Designing a minibinder against UPF0145 protein CSW64_14665

The target is UPF0145 protein CSW64_14665 from Caulobacteraceae.

Target sequence: MLITTTPFIEGQPVRAYKGAIYAQSILGANVVIDLLGAIRDFIGGHSRSYERVLARAREDAMKNLVKEAEKLGANAIIAVDLDYNTVGPQAQMLMVSVSGTAVVI

Starting minibinder: PSPEELLEIYADYRRVEELFEEADRAGGDGQRLILSQALVLFLRTEDRAAAAGASYEDYPEWKSQ

Predicted starting complex, target first:
């Protein structure tokens, strides 16, 4: 599965548009606490260790997006976008959202 | 990237720093809400900076205000 944030792939014209697809993953409150601590360490210093804490959630969201594309018979996802929101009654969890356009190239 | 886009990115990083300071002064549920704002803004700003070819580490002049 080829994945890009661009609206097209140079030299690979879109042969079919299969539709918009969406997926999410959620970090629980305990992981969000660790993430916040790591981000503060990054701002106060030099370590990008927060990236490791976030990587699994981003990967899980992307894997779910790929599954949605495969259900539609796509071989690529274009215009991929990733965003973040806090969720839960105390805004204690983080939702990683990903969207894109499933296509055949 | 445009100078305007870079200024917006660095203003957002500064806002994240301000939010962490505000959270330190707050307590209880107020602190949690401020930290939630800082988290989302930071992650969005990191993604925006990466797309523009910029990074937090590359703006020392703006960080020292």
């Amino acid at each position: 599965m080829l994945i890009t944030t661009t609206p097209f792939i140079e030299g690979q014209p879109v042969r079919a548009y299969k539709g918009a697809i969406y997926a999410q993953s959620i970090l629980g409150a305990n992981v969000v606490i660790d993430l916040l601590g790591a981000i503060r360490d990054f701002i106060g210093g030099h370590s990008r260790s927060y990236e490791r804490v976030l990587a699994r959630a981003r990967e899980d969201a992307m894997k779910n997006l790929v599954k949605e594309a495969e259900k539609l018979g796509a071989n690529a996802i274009i215009a991929v976008d990733l965003d973040y929101n806090t969720v839960g009654p105390q805004a204690q969890m983080l939702m990683v959202s990903v969207s894109g356009t499933a296509v055949v190239i | 990237p445009s100078p305007e886009e870079l200024l917006e990115i660095y203003a957002d990083y500064r806002r994240v720093e301000e939010l962490f300071e505000e959270a330190d002064r707050a307590g209880g549920d107020g602190q949690r809400l401020i930290l939630s704002q800082a988290l989302v803004l930071f992650l969005r700003t990191e993604d925006r900076a990466a797309a523009a070819g910029a990074s937090y580490e590359d703006y020392p002049e703006w960080k020292s205000q």

All structures and changes in binding described here are computed predictions, not laboratory measurements.

Problem: Does changing binder Leu35 to Ile and Ser36 to Leu reduce predicted binding to the target?

Solution: Yes, it reduces it, and the starting design remains the incumbent. In the binder's second helix, Ile35 still meets target Leu36, but Leu36 of the binder rests against target Thr86 and Ala91 without serine's hydrogen bond to the Ala91 backbone. Contacts also disappear at binder Phe20, Leu39 and Val40, suggesting that the pair disturbs the wider fit.

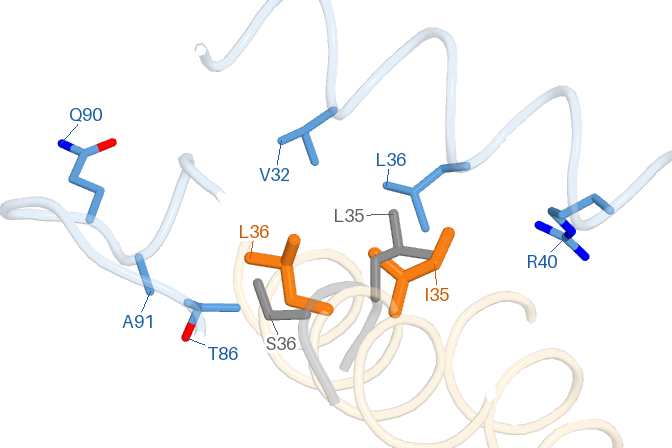
Ser36 to Leu and Leu35 to Ile, with old side chains gray, new ones orange, and target residues including Leu36, Thr86 and Ala91 blue. The close-ups each come from a single predicted structure, whose polar contacts are dashed; the discussion ignores those that don't recur across predictions.

Problem: Would swapping the incumbent for a binder with Leu39 to Trp and Val40 to Thr improve predicted binding?

Solution: No, it is a large setback. Binder Leu39 lies against target Leu35, Leu36 and Leu94, and Val40 against target Asn85. The variant cannot be placed reliably on the target, so crowding by the bulky tryptophan is only a possible cause.

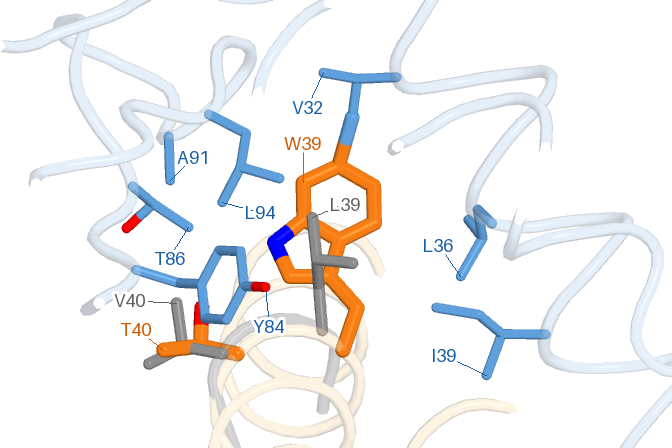
Leu39 to Trp and Val40 to Thr, with target Leu36, Tyr84 and Leu94.

Problem: I need predicted binding at least as good as the incumbent's. Does a binder with Ser36 to Glu and Tyr56 to Phe clear that bar?

Solution: No, it falls short. Phe56, in the binder's third helix, keeps tyrosine's contacts with target Phe42 and Ile43. Glu36 touches target Thr86 and Ala91 but loses the backbone hydrogen bond. A longer, charged side chain may fit poorly there, though either replacement could be responsible.

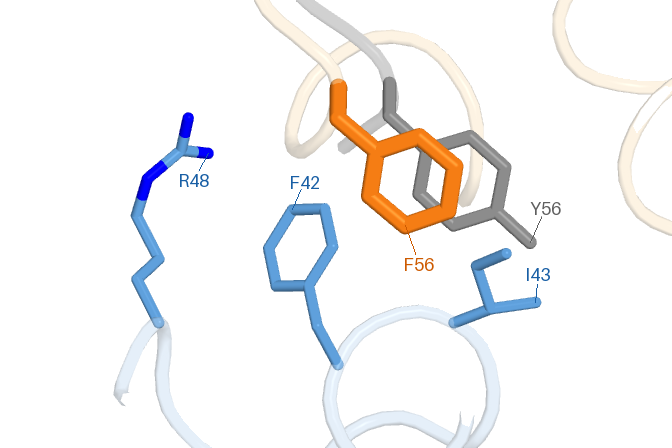
Tyr56 to Phe, with target Phe42, Ile43 and Arg48.

Problem: Do binder Leu43 to Lys and Glu46 to Asp bring about stronger predicted binding than the incumbent's?

Solution: No, modelled binding weakens greatly, and no reliable complex emerges. Leu43 sits among target Leu54, Tyr84 and Leu94, while Glu46 forms a salt bridge with target Arg48 and a hydrogen bond to target Tyr50. Lysine probably brings charge into a hydrophobic patch, and aspartate may be too short to reach glutamate's partners.

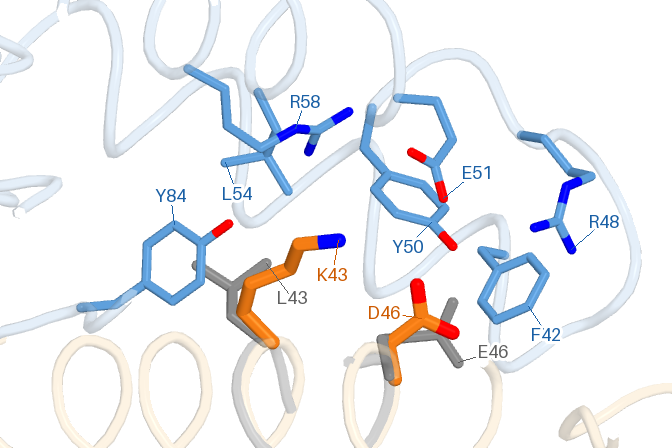
Leu43 to Lys and Glu46 to Asp, with target Arg48, Tyr50, Leu54 and Tyr84.

Problem: Is predicted binding better after binder Ile34 to Thr and Ser36 to Ala, or not?

Solution: Better, yes, and both replacements enter the incumbent. Position 34 has no lasting target contact before or after. Ala36 stays against target Thr86 and gives up the hydrogen bond to target Ala91, so that bond appears dispensable. Small size may matter more at position 36, although the gain belongs to the pair.

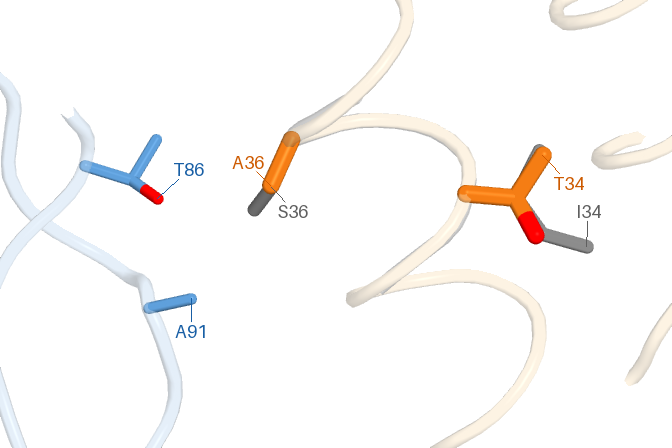
Ser36 to Ala and Ile34 to Thr, with target Thr86 and Ala91.

Problem: Do binder Val40 to Leu and Glu57 to Gln leave predicted binding intact?

Solution: No, they impair it. Leu40 extends valine's contact with target Asn85 to the neighbouring Tyr84 and Thr86. Neutral Gln57, however, loses both the salt bridge to target Arg48 and the contact with target Phe42. That loss may outweigh the added contact, or leucine may itself fit less well.

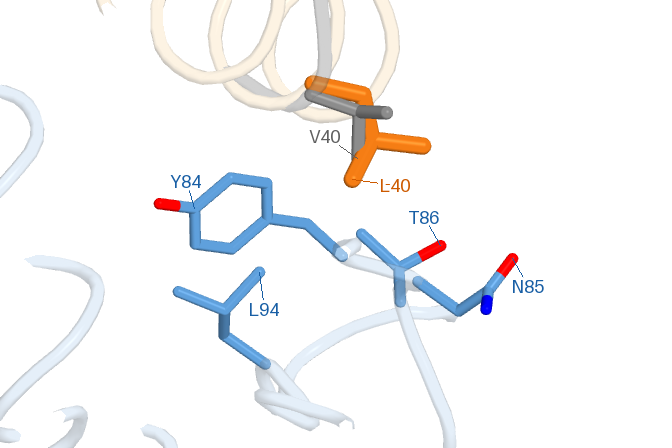
Val40 to Leu, with target Tyr84, Asn85 and Thr86.

Problem: Do binder Asp24 to Glu and Tyr56 to Trp reduce predicted binding?

Solution: No, it holds about level, and the incumbent stays. In the binder's first helix, Glu24 preserves the salt bridge to target Arg40. Trp56 meets target Phe42 and Ile43 as tyrosine does, so each position keeps its chemical character and its partners.

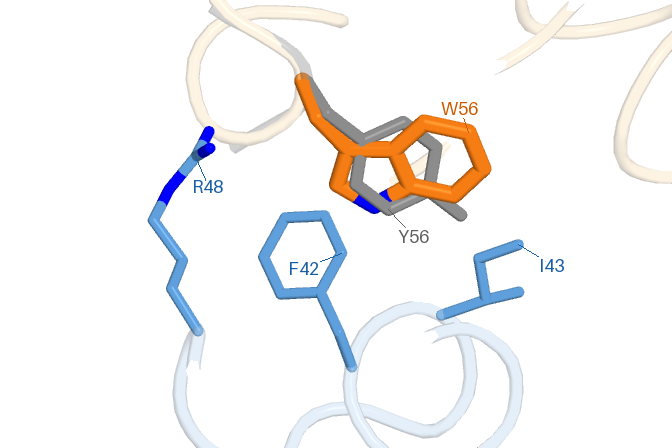
Tyr56 to Trp, with target Phe42, Ile43 and Arg48.

Problem: Would swapping the incumbent for its Glu46 to Leu variant improve predicted binding?

Solution: No, it is a major setback. Leucine touches target Tyr50 but can neither hydrogen bond to it nor pair with target Arg48, and binder Tyr56 and Glu57 lose contacts too. Glutamate's polar interactions seem worth more than relief from the like charge of nearby target Glu51.

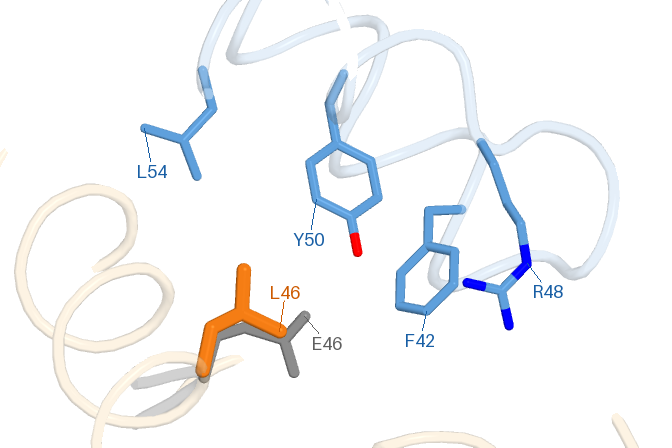
Glu46 to Leu, with target Phe42, Arg48, Tyr50 and Leu54.

Problem: I need a binder predicted to at least match the incumbent. Does its Phe42 to Trp variant qualify?

Solution: Yes, it surpasses the incumbent and takes its place. Binder Trp42 keeps phenylalanine's contacts with target Ile39, Phe42 and Tyr50, reaches target Ile43, and adds a hydrogen bond to that same tyrosine. A broad ring with a polar group plausibly suits this hydrophobic patch with a hydroxyl at its edge.

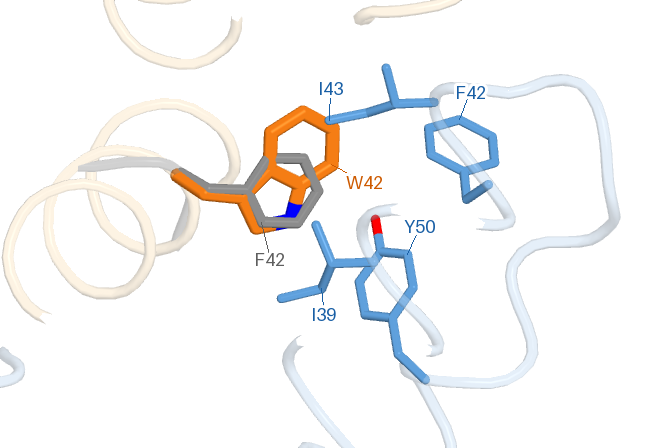
Binder Phe42 to Trp, with target Ile39, Phe42, Ile43 and Tyr50.

Problem: Does binder Tyr56 to Trp, now on its own, bring about stronger predicted binding?

Solution: No, modelled binding weakens. Either ring touches target Phe42 and Ile43, so the contacts do not explain the drop. The earlier, level result came with binder Glu24 and Phe42, which suggests that this replacement's effect depends on the rest of the binder.

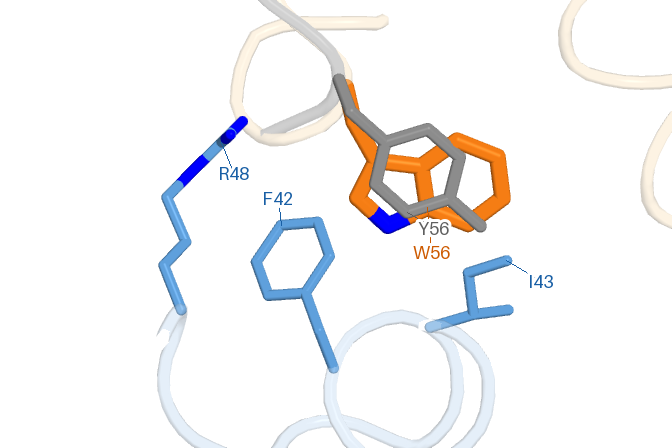
Tyr56 to Trp, with target Phe42, Ile43 and Arg48.

Problem: Is predicted binding better after binder Leu39 to Ser and Glu57 to Ile, or not?

Solution: It is far worse. Where leucine nestles against target Leu35 and Leu36, small, polar Ser39 only grazes target Leu36 and Ile39. Ile57 lets go of target Phe42 and Arg48, and other contacts shift along the binder's second helix. Losing hydrophobic contact and a salt bridge together probably accounts for the fall.

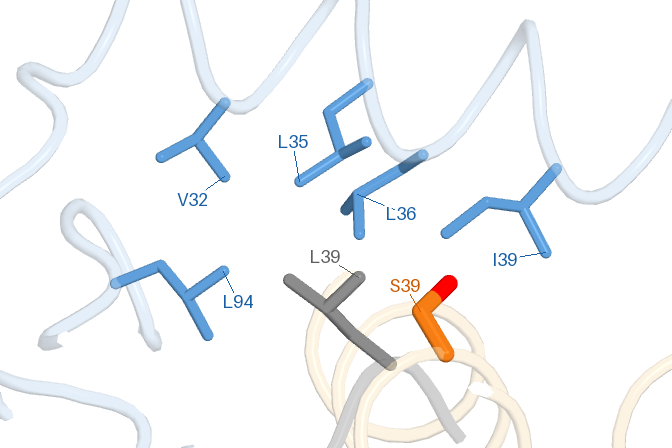
Leu39 to Ser, with target Leu35, Leu36 and Ile39.

Problem: Do binder Phe20 to Val, Asp47 to Ser and Tyr56 to Arg leave predicted binding intact?

Solution: No, they impair it severely. Phe20 spans target Leu36, Ile39, Arg40 and Ile43, of which valine reaches only the last. Ser47 loses aspartate's salt bridge to target Arg58 and hydrogen bond to target Tyr84. Arg56 leaves target Phe42 and Ile43 for target Tyr50 and Glu51, and its new salt bridge to the latter apparently cannot offset the combined losses.

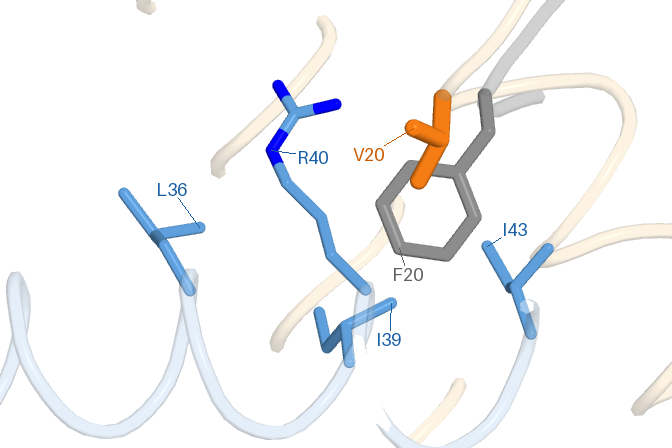
Phe20 to Val, with target Leu36, Ile39, Arg40 and Ile43.

Problem: Does binder Arg44 to Lys reduce predicted binding?

Solution: Yes, it reduces it. Lysine retains the salt bridge with target Asp83 but drops the hydrogen bond to the backbone of target Tyr84. Charge alone seems insufficient beside this strand, where arginine's branched guanidinium group can serve both partners at once.

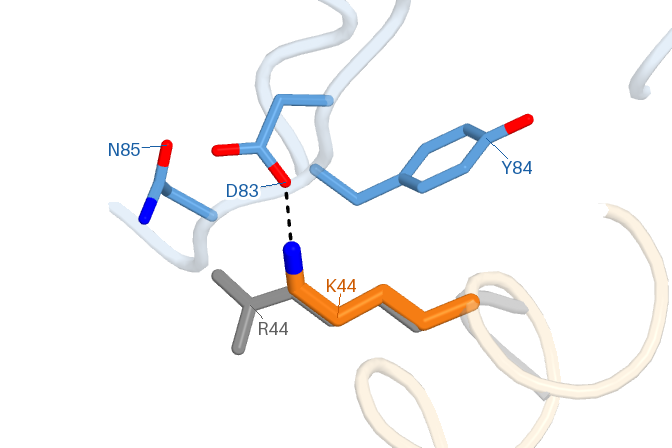
Arg44 to Lys, with target Asp83, Tyr84 and Asn85.

Problem: Would trading the incumbent for a binder with Leu39 to Met and Trp42 to Tyr improve predicted binding?

Solution: No, it is a setback. Tyr42 keeps tryptophan's partners, including the hydrogen bond to target Tyr50. Met39 adds target Val32 and Leu94 to leucine's contacts, while binder Leu43 loses touch with that same Leu94. Methionine may be displacing its neighbour, but the contacts give no clear explanation.

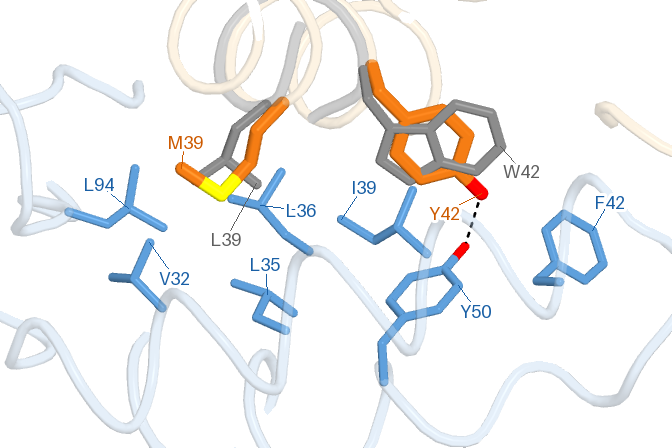
Trp42 to Tyr and Leu39 to Met, with target Val32, Leu35, Tyr50 and Leu94.

Problem: I need predicted binding no weaker than the incumbent's. Does binder Glu57 to Asn clear that bar?

Solution: No, it falls short. Shorter, neutral asparagine merely brushes target Phe42 and makes no salt bridge to target Arg48. Binder Glu46 loses its own bridge to that arginine as well, so the glutamates may cooperate in holding this loop residue in place.

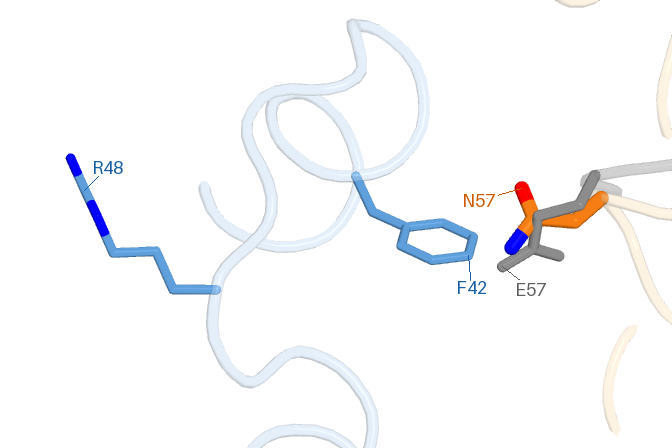
Glu57 to Asn, with target Phe42 and Arg48.

Problem: Do binder Phe20 to Tyr, Trp42 to Phe and Pro60 to Ala bring about stronger predicted binding?

Solution: Yes, stronger binding is predicted, and this design becomes the incumbent. Tyr20 keeps the ring against target Ile39, Arg40 and Ile43 and now hydrogen bonds to the backbone of target Leu36. Binder Phe42 gives up tryptophan's contact with target Ile43 and hydrogen bond to target Tyr50, while position 60 has no steady contact either way. The new backbone bond is a plausible contributor, but no design isolates it.

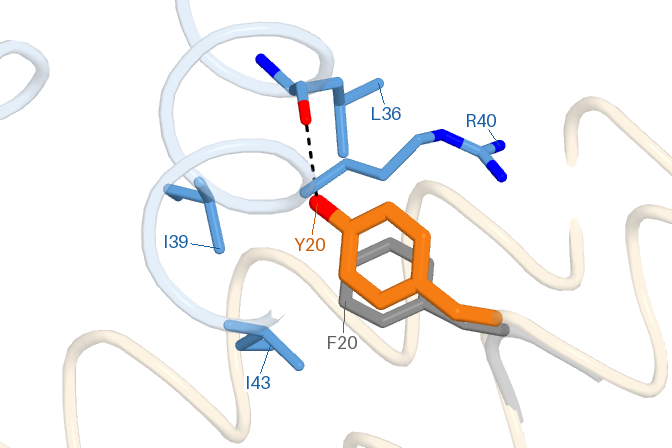
Phe20 to Tyr, with target Leu36, Ile39, Arg40 and Ile43.

Problem: Is predicted binding better after binder Tyr20 to Leu, Leu43 to Lys and Glu46 to Asp, or not?

Solution: It is much worse, and the binder has no dependable placement. Leucine lacks the ring and hydroxyl that Tyr20 presents to the target helix. The other replacements already cause a similar collapse as a pair, however, so this design says little about position 20.

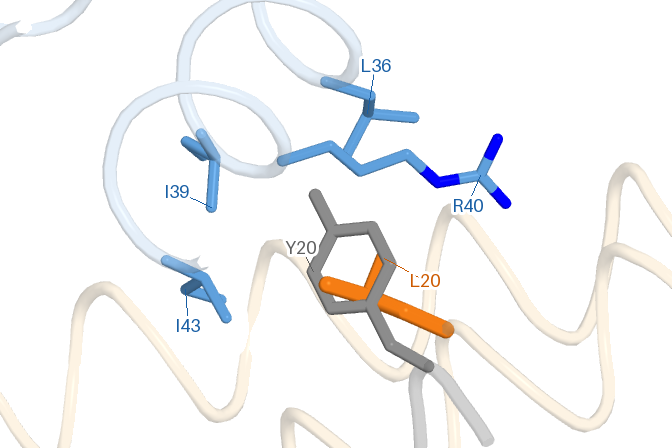
Tyr20 to Leu, with target Leu36, Ile39, Arg40 and Ile43.

Problem: Do binder Phe42 to Val, Arg44 to Lys and Glu57 to Asp leave predicted binding intact?

Solution: No, they impair it greatly. Val42 still meets target Ile39 and Tyr50 but misses target Phe42. Lys44 touches target Tyr84 without the backbone hydrogen bond. Asp57 keeps a salt bridge to target Arg48, yet binder Glu46 loses its own. Every charge is conserved, so reach and shape probably matter too.

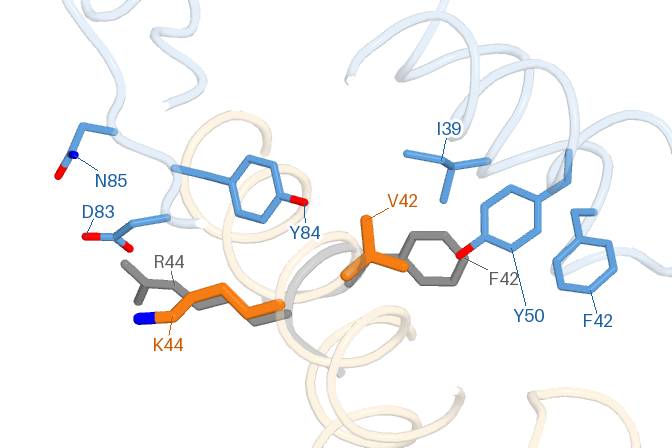
Binder Phe42 to Val and Arg44 to Lys, with target Phe42, Tyr50, Asp83 and Tyr84.

Problem: Does binder Tyr56 to Leu reduce predicted binding?

Solution: Yes, by a large margin. Leucine still touches target Phe42 and Ile43, so the contacts do not account for the loss. A flat aromatic ring may cover this patch better than a branched aliphatic chain.

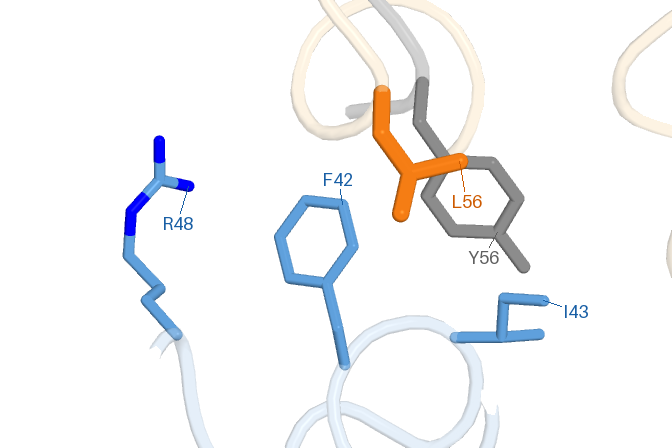
Tyr56 to Leu, with target Phe42, Ile43 and Arg48.

The best design is the last incumbent, whose predicted binding is far better than the starting design's and whose interface is modelled with confidence. It carries Phe20 to Tyr, Ile34 to Thr, Ser36 to Ala and Pro60 to Ala, with binder position 42 back at phenylalanine.

Final minibinder: PSPEELLEIYADYRRVEELYEEADRAGGDGQRLTLAQALVLFLRTEDRAAAAGASYEDYAEWKSQ

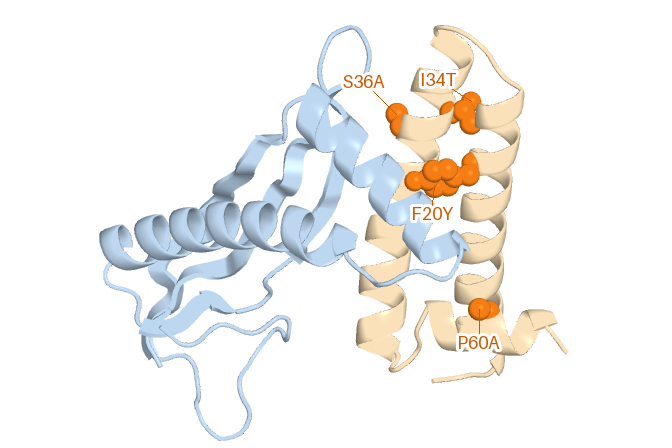
The whole final complex, with the target pale blue, the binder pale orange and side chains that differ from the start as orange spheres.

For this target, the predictions favor a hydrophobic centre with leucines at binder positions 39 and 43, alongside aromatic rings at 20, 42 and 56 that cover target Ile39, Phe42 and Ile43. The best design has tyrosine at 20 and 56. At 42, tryptophan beats phenylalanine when compared alone, although phenylalanine serves in the best combination. A small residue appears preferable at 36, facing target Thr86.

Around that centre, the predictions favor charged side chains with suitable reach: binder Glu46 and Glu57 for target Arg48, binder Arg44 for target Asp83 and the Tyr84 backbone, binder Asp47 for target Arg58, and an acid at 24 for target Arg40. Single replacements argue against leucine at 46 or 56, lysine at 44, asparagine at 57 and, in one setting, tryptophan at 56. Combined replacements argue, less specifically, against bulk at 36, replacing the leucine at 39, charge at 43 and shrinking the rings at 20 and 42.